Side-chain swaps in a minibinder against a DUF1543 domain-containing protein

The target is a DUF1543 domain-containing protein, or possibly one domain of it: MPSLFMVMLGGRHARANTEVHDVVMAVGDTLEEVYPQLKQAWFGEAQGLHIDAWAKLSGVSSQGQNYQIHFTDAAPQPDDLKLYLINLGGYNASEFGELHRYEFVVAPNAVAAKQLGKQFIDRQWQKAHTDRVIDIDDCLAIDCVAGRYIHLIKGDFAETIWENTYLTVV

Its site is a helix beside a stretch of strands, with a nonpolar middle and charged edges. The starting design is a 70-residue helical minibinder: MSRSPRKGGISEAEEKRLFMEAVDILIDNPARNLRPGTPQHRRVMEIVANLSEEAEEEIRWLLRKQLRRQ

The two are predicted to dock like this:
Amino acid sequence: MPSLFMVMLGGRHARANTEVHDVVMAVGDTLEEVYPQLKQAWFGEAQGLHIDAWAKLSGVSSQGQNYQIHFTDAAPQPDDLKLYLINLGGYNASEFGELHRYEFVVAPNAVAAKQLGKQFIDRQWQKAHTDRVIDIDDCLAIDCVAGRYIHLIKGDFAETIWENTYLTVV
Amino acid sequence: MSRSPRKGGISEAEEKRLFMEAVDILIDNPARNLRPGTPQHRRVMEIVANLSEEAEEEIRWLLRKQLRRQ
Repeated sequence: MPSLFMVMLGGRHARANTEVHDVVMAVGDTLEEVYPQLKQAWFGEAQGLHIDAWAKLSGVSSQGQNYQIHFTDAAPQPDDLKLYLINLGGYNASEFGELHRYEFVVAPNAVAAKQLGKQFIDRQWQKAHTDRVIDIDDCLAIDCVAGRYIHLIKGDFAETIWENTYLTVV
Repeated sequence: MSRSPRKGGISEAEEKRLFMEAVDILIDNPARNLRPGTPQHRRVMEIVANLSEEAEEEIRWLLRKQLRRQ
């Protein structure tokens, strides 16, 4: 059963003064298996494309319920629960620029997903860190990855594997 | 860096509650509802008057960001 990959890509773009980044989704059994999908999704120069971080998800927990992530050719029903990626924005007066964090929620629509995303702001208030996420910058529905539809099934799943790294995409 | 003292003698729990109220207002409203003179803007400024310097700075950053999204 393939897994969802969330991958932070980095590299160069002809019109950028500095390295550029994107967060993309892919589907497969291993990180190396998804490299062709990453190359297709990348908007910058092919030379120097690399992975800064990756996560392999078999499922997500949302509101105390565990959901397995399944991939099928069948389009979802309108009332099906959907997977959303919440892009949280953060502020630290001592850091140059806005920071971002990424969290998943399960919700029936974007409005509900945004409201659920507020839980991550509350948790960040309790941390003793100088980096504080306080904004919901974007809510992205993750419904089709590499031509396959995501379906969420209640049930337990293998723990997410993730890593900060630096891997050239060859 | 340590946090500045809270203004107005409120508890830490009350500061958190007010902070989250301000965040909620700023996230859920379009820019036109957040401009000076609106009830939402007035409430956010009331909240800010009670927050620590760090929390106030965070809310003002979010306000600026929200005003520019539209």

All structures and binding outcomes here are computed, with none measured.

The binder's first helix lies along the target's helix, from Lys114 and Lys118 past Ile121 to Trp125. Its third helix covers the target's Tyr91 and Ile134 and reaches an acidic patch formed by Glu98, Asp135 and Asp137. Each mutant carries swaps in the binder and is built from the running best, initially the starting design.

Once Trp61→Arg/Arg69→Gln is introduced, the predicted interaction weakens sharply. The binder's Trp61, in the third helix, rests against the target's Gly90, Tyr91, Glu98 and Ile134, while Arg69, in the tail, pairs with Asp135 and Asp137. The mutant has no reliable placement on the target, so its contacts are unknown, but losing a broad aromatic face and the tail's charge could both hurt.

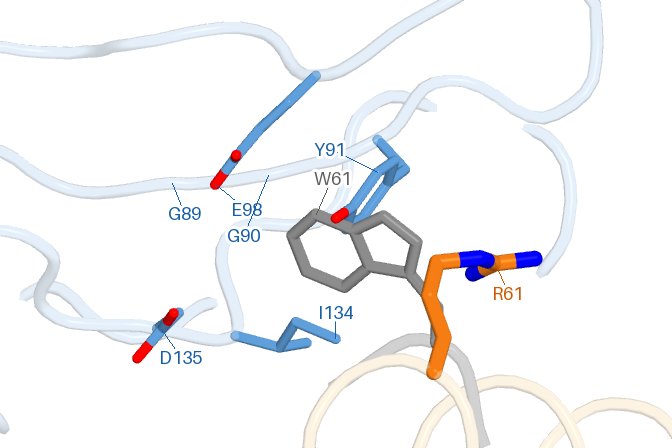
Trp61→Arg beside the target's Gly90, Tyr91, Glu98 and Ile134, with the old side chain gray, the new one orange and target residues blue. In every panel, a dashed line is a polar contact in that particular model; the discussion ignores those that don't recur across predictions.

Set against the running best, Asp28→His/Glu57→Asp is predicted to be far inferior. The binder's Asp28, ending the first helix, hydrogen-bonds to the target's Gln115 and forms a salt bridge with Lys118, and Glu57 hydrogen-bonds to Tyr91. No trustworthy complex emerges. Histidine removes the negative charge, and aspartate, a carbon shorter than glutamate, may fall short of the tyrosine.

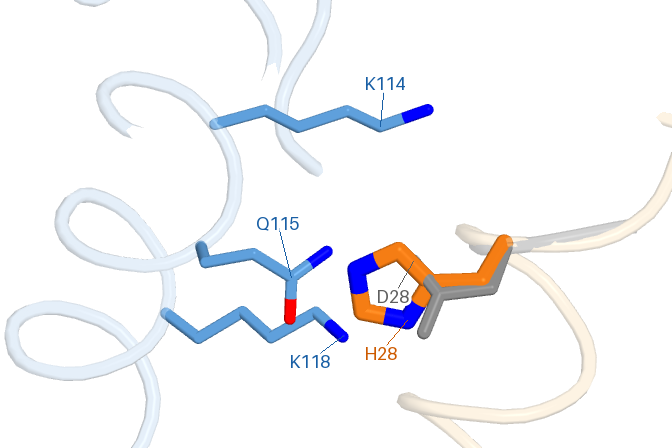
Asp28→His, overlaid on the earlier design's pose, near the target's Lys114, Gln115 and Lys118.

The Lys16→Tyr/Asp28→Trp form is expected to grip the target much less tightly. In the binder's first helix, Lys16 pairs with the target's Asp122 and Asp28 with Lys118. The mutant's position is uncertain, but bulky neutral rings cannot replace those charge pairs, which probably help align the helix.

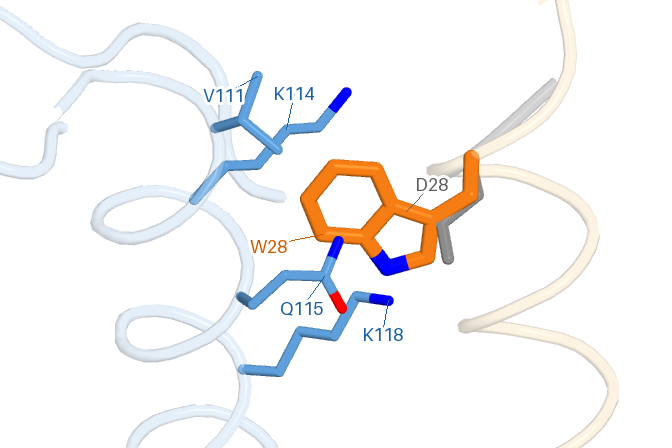
Asp28→Trp, overlaid on the earlier design's pose, with the target's Val111, Lys114, Gln115 and Lys118.

The computed effect of Met20→Ala/Leu62→Ala on binding is strongly unfavorable. The binder's Met20 lies against the target's Ile121 and Asp122, and Leu62 against Asp135. Trimming each to a methyl group plausibly leaves gaps under both contacting helices, though no dependable structure confirms this.

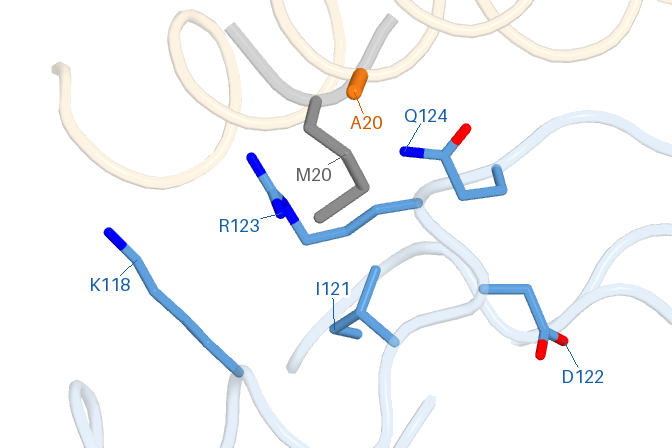
Met20→Ala facing the target's Lys118, Ile121 and Asp122.

Glu58→Asp/Lys65→Asp: a far worse predicted binder. In the binder's third helix, Glu58 pairs with the target's Arg132, and Lys65 with Glu98, Asp135 and Asp137. The new contacts are unresolved. An aspartate facing that acidic patch should be repelled, and the shorter reach at position 58 may add to the cost.

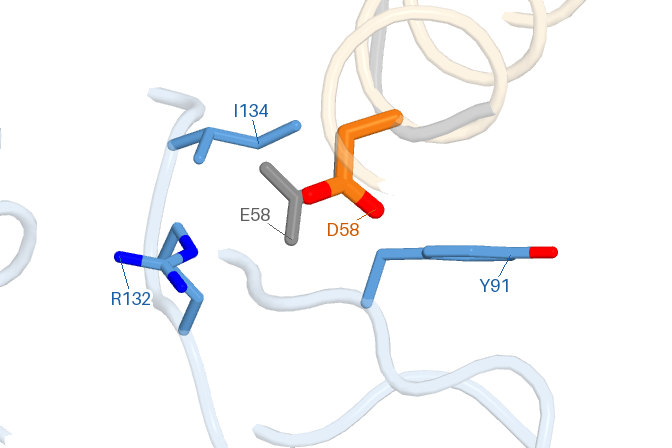
Glu58→Asp, overlaid on the earlier design's pose, by the target's Tyr91, Arg132 and Ile134.

With Trp61→Tyr/Arg69→Tyr in place, the modelled interaction weakens, and the mutant cannot be placed with confidence. Tyrosine offers a smaller ring to the surface around the target's Tyr91 and Ile134, and no charge to Asp135 and Asp137. The loss is milder than with Trp61→Arg/Arg69→Gln, perhaps because position 61 stays aromatic, although the tail differs too.

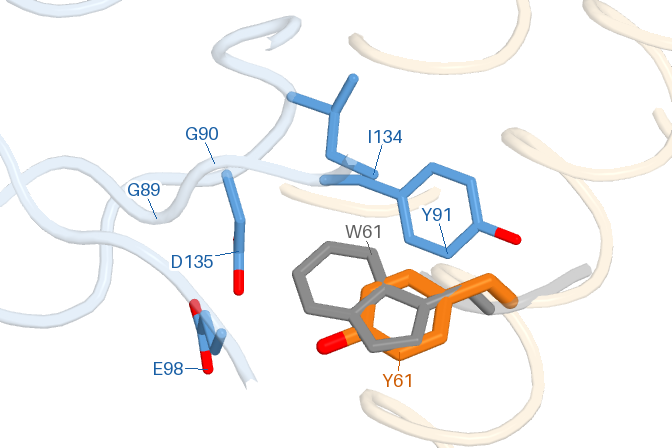
Trp61→Tyr among the target's Gly90, Tyr91, Glu98 and Ile134.

Compared with the running best, Glu57→Lys/Leu62→Ala shows inferior predicted binding. Its geometry is unsettled, but the swaps probably disturb the hydrogen bond to the target's Tyr91 and the packing against Asp135. Leu62→Ala fares worse alongside Met20→Ala, suggesting that trimming the binder's Met20 costs more than reversing the charge at position 57.

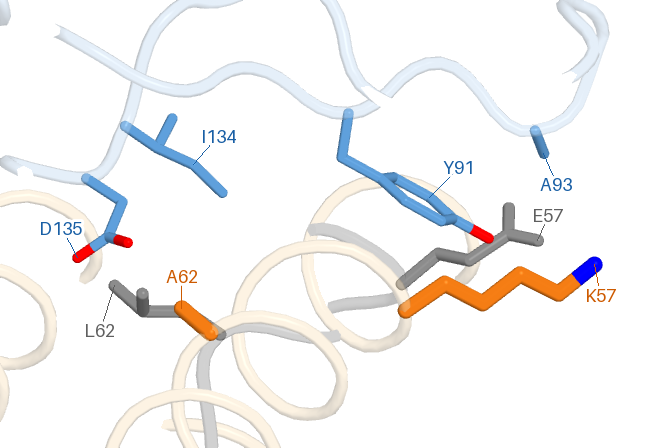
Glu57→Lys/Leu62→Ala with the target's Tyr91, Ile134 and Asp135.

The Val23→Met/Arg69→His form is predicted to hold the target less tightly, with no clear binding arrangement. The binder's Val23 sits on the target's Ile121 in the nonpolar middle, where a longer methionine may crowd its neighbors. Histidine, mostly neutral, is also unlikely to sustain arginine's salt bridges to the acidic patch.

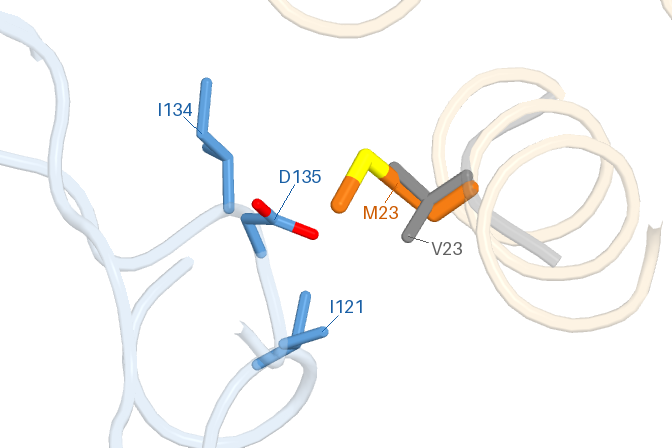
Val23→Met near the target's Ile121, Ile134 and Asp135.

For Glu15→Arg/Ile27→Val, the expected effect on binding is unfavorable. The binder's Glu15 leans on the target's Trp125, while Ile27 touches Lys114 and Ile136 and makes a backbone hydrogen bond with Lys114. Valine could keep that bond but fills less space, and arginine reverses the charge beside Trp125. Without a reliable complex, either explanation remains open.

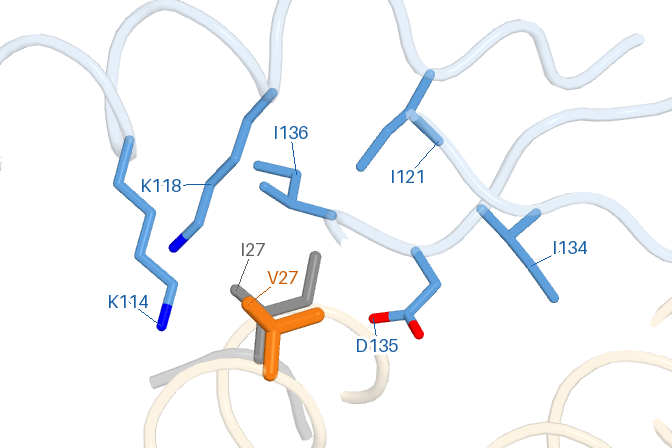
Ile27→Val beside the target's Lys114, Lys118 and Ile136.

Asp28→Gln/Glu58→Met: a worse binder, by prediction. Each swap neutralizes a binder acid that pairs with a target base, Lys118 for position 28 and Arg132 for position 58. Lost attraction is a plausible cause, but the mutant's placement is uncertain and the swaps are not separated. The starting design remains the running best.

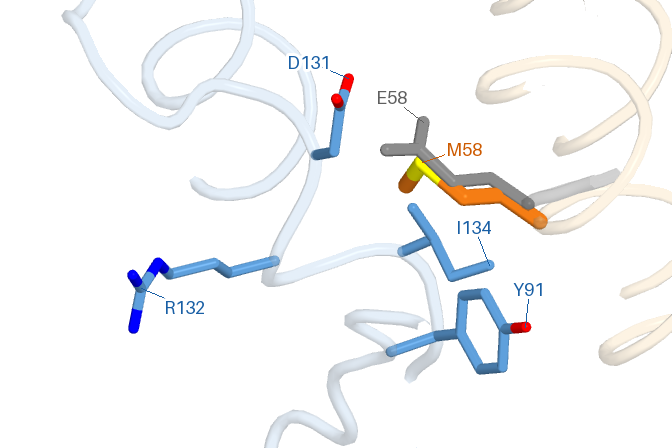
Glu58→Met with the target's Tyr91, Asp131, Arg132 and Ile134.

Once Lys16→Arg/Glu58→Met is introduced, the predicted interaction strengthens, and both swaps carry forward. The binder's Arg16 keeps lysine's contacts with the target's Asp122 and Trp125 and also reaches Gln126. Met58 gives up the salt bridge and Tyr91 contact, lying instead along the target's Arg132 and Ile134. Elsewhere, the binder's Glu54 takes over pairing with Arg132, Val23 gains Ile134, Ile27 gains Lys118, and Glu57 leaves Tyr91. Fuller nonpolar coverage may contribute. Since the previous mutant also has Met58, the difference between them lies in keeping Asp28, adding Arg16, or both.

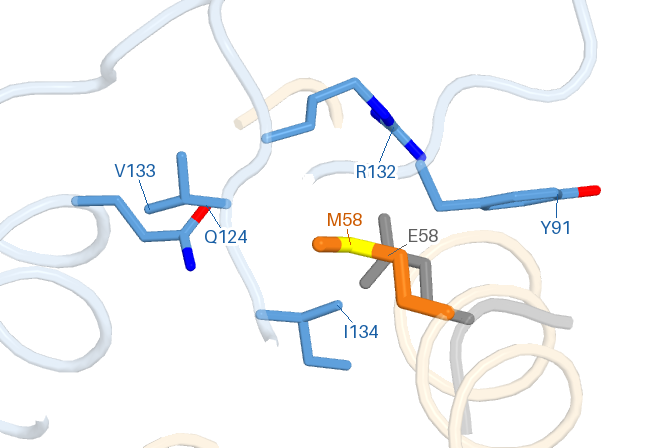
Glu58→Met among the target's Tyr91, Gln124, Arg132 and Ile134.

Against the new running best, the computed binding of Asp24→His/Ile27→Met is inferior. The binder's His24 makes a hydrogen bond to the target's Lys118 where aspartate makes a salt bridge. Met27 keeps Lys118 and Ile136 and adds Ile121, but loses the packing and backbone hydrogen bond with Lys114. Both changes seem to loosen the hold on this positive edge.

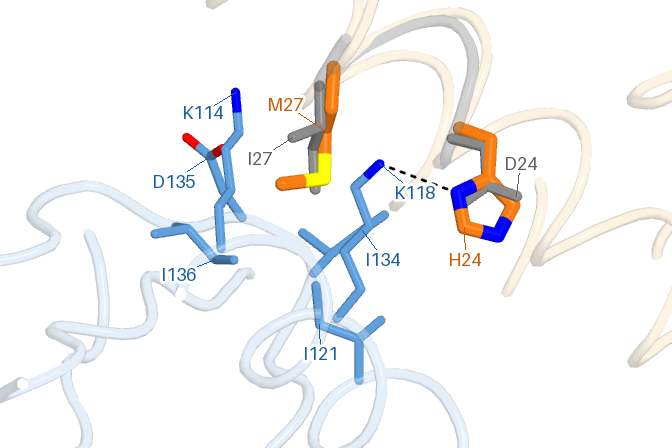
Asp24→His/Ile27→Met facing the target's Lys114, Lys118, Ile121 and Ile136.

The Glu12→Asp/Met58→Val form is modelled as gripping far less tightly, and it finds no convincing position. The binder's Glu12, early in the first helix, has no steady target contact, so suspicion falls on position 58. Short, branched valine may miss the target's Arg132 and Ile134, and it suits a helix less well than methionine.

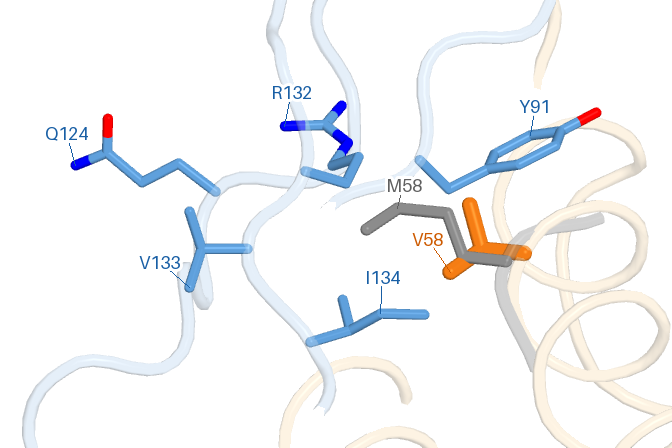
Met58→Val near the target's Tyr91, Arg132 and Ile134.

The predicted effect of Ala55→Thr/Gln66→Arg on binding is favorable, and both swaps join the running best. In the binder's third helix, Ala55 only grazes the target's Trp125, and Gln66 hardly reaches Asp135. Thr55 now sits against Trp125, while Arg66 forms a salt bridge with Asp135 and hydrogen-bonds to the backbone of Ile136. The binder's Phe19 also gains Ile121, though Arg69 loses its bridge to Asp137. Either larger side chain could help by closing a gap.

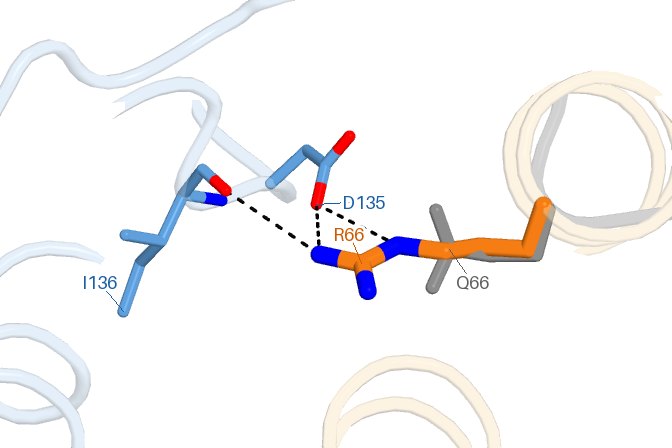
Gln66→Arg beside the target's Asp135 and Ile136.

Asp28→Thr/Met58→Gln: a weaker predicted binder. The binder's Thr28 merely brushes the target's Gln115, losing the hydrogen bond there and the bridge to Lys118. Gln58 keeps Ile134 and hydrogen-bonds to Gln124, but drops methionine's current contacts with Tyr91 and Arg132. The new bond apparently cannot repay these losses.

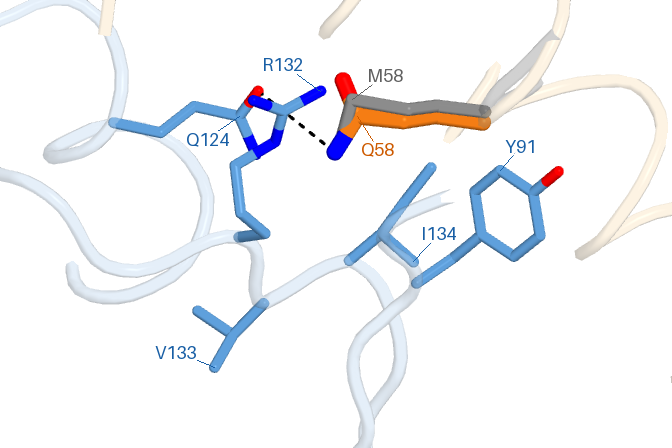
Met58→Gln with the target's Tyr91, Gln124, Arg132 and Ile134.

Once Glu12→Phe/Met58→Tyr is made, the computed interaction weakens greatly. The binder's Phe12 settles against the target's Trp125, which glutamate only skims, and Arg69 regains its bridge to Asp137. Tyr58 touches Tyr91 and Arg132 but leaves Ile134. Uncovering that isoleucine may matter, though the contacts hardly explain so large a drop.

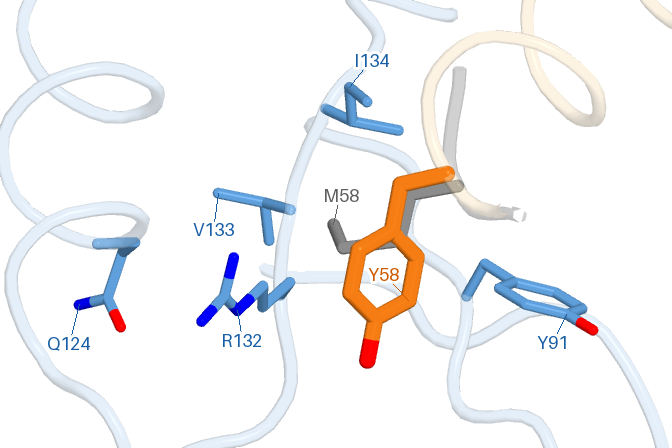
Met58→Tyr by the target's Tyr91, Arg132 and Ile134.

Set beside the running best, Thr55→Val/Leu62→Gln is inferior in predicted binding. The binder's Val55 still meets the target's Trp125. Gln62 keeps leucine's neighbors and adds hydrogen bonds to Asp135 and the Ile134 backbone, while the binder's Lys65 stops resting against Asp135. A polar group must shed water to enter an interface, and here the new bonds may not cover that cost. Losing threonine's hydroxyl could also count.

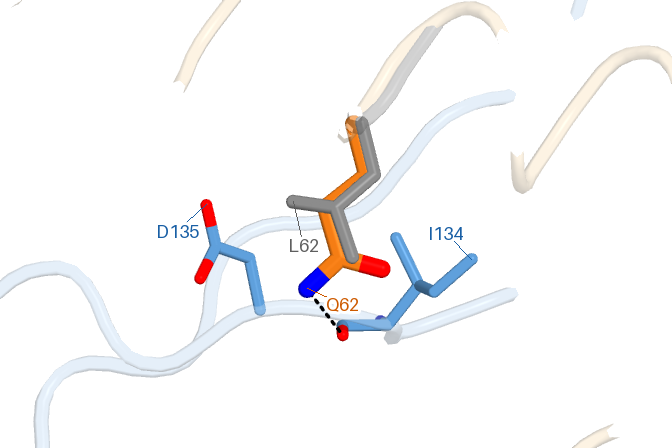
Leu62→Gln next to the target's Ile134 and Asp135.

The Met58→Phe/Arg69→Lys form is expected to hold on much less tightly. The binder's Phe58 retains the target's Ile134 but loses Tyr91 and Arg132. Lys69 scarcely reaches the acidic patch, where arginine bridges to Asp135 and hydrogen-bonds to the Asp137 backbone. The binder's Arg3 also leaves Trp125. As with tyrosine, a rigid ring at position 58 may follow this surface less well than flexible methionine.

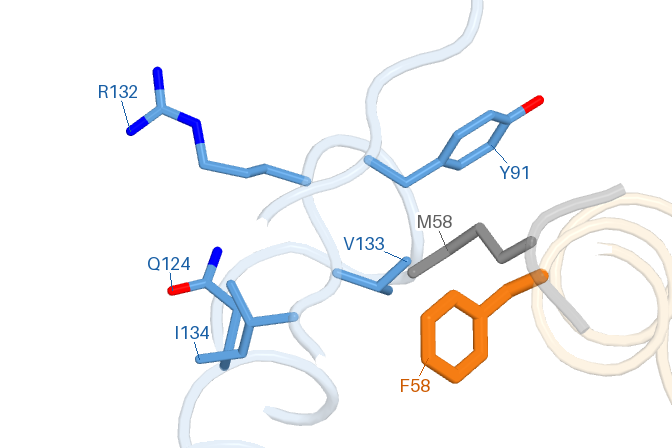
Met58→Phe among the target's Tyr91, Arg132 and Ile134.

Arg32→Glu/Asn50→Leu: a better predicted binder, and the new running best. Binder position 32 is in a loop and position 50 in the second helix, and neither steadily touches the target before or after. Contacts do not explain the gain. An effect on the binder's own fold is possible, since leucine favors helices more than asparagine does.

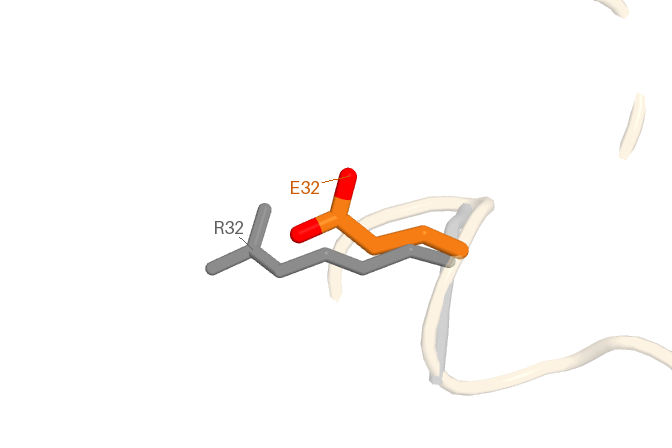
Arg32→Glu in the binder, with no target residue near enough to draw.

This mutant is the overall best and is predicted to bind far better than the start. It carries Lys16→Arg/Arg32→Glu/Asn50→Leu/Ala55→Thr/Glu58→Met/Gln66→Arg: MSRSPRKGGISEAEERRLFMEAVDILIDNPAENLRPGTPQHRRVMEIVALLSEETEEMIRWLLRKRLRRQ

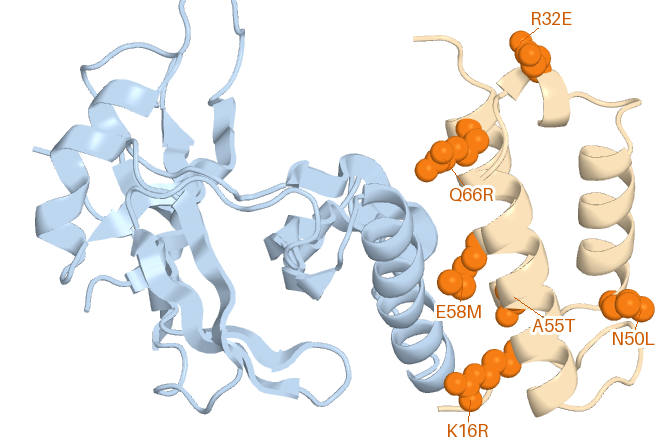
The whole final complex, with the target pale blue, the binder pale orange and side chains that differ from the start as orange spheres.

The predictions favor close nonpolar packing in the middle of this site and matched charges around it, although paired swaps make each position's share an inference. In the middle, the binder's Phe19, Met20, Val23 and Ile27 cover the target's Trp125, Ile121 and Ile136. Flexible Met58, broad Trp61 and nonpolar Leu62 surround the target's Ile134, and small Thr55 both touches and hydrogen-bonds to Trp125 in the final complex.

At the edges, the predictions favor aspartates at binder positions 24 and 28 facing the target's lysines, arginine at 16 facing Asp122, and long positive side chains at 65 and 66 facing the acidic patch. Every mutant replacing the binder's Arg69 fares worse, though it is not among the final contacts. The predictions argue against removing or reversing these charges, trimming the central side chains, and putting rings, short side chains or glutamine at position 58. Extra hydrogen bonds alone are no assurance of better predicted binding.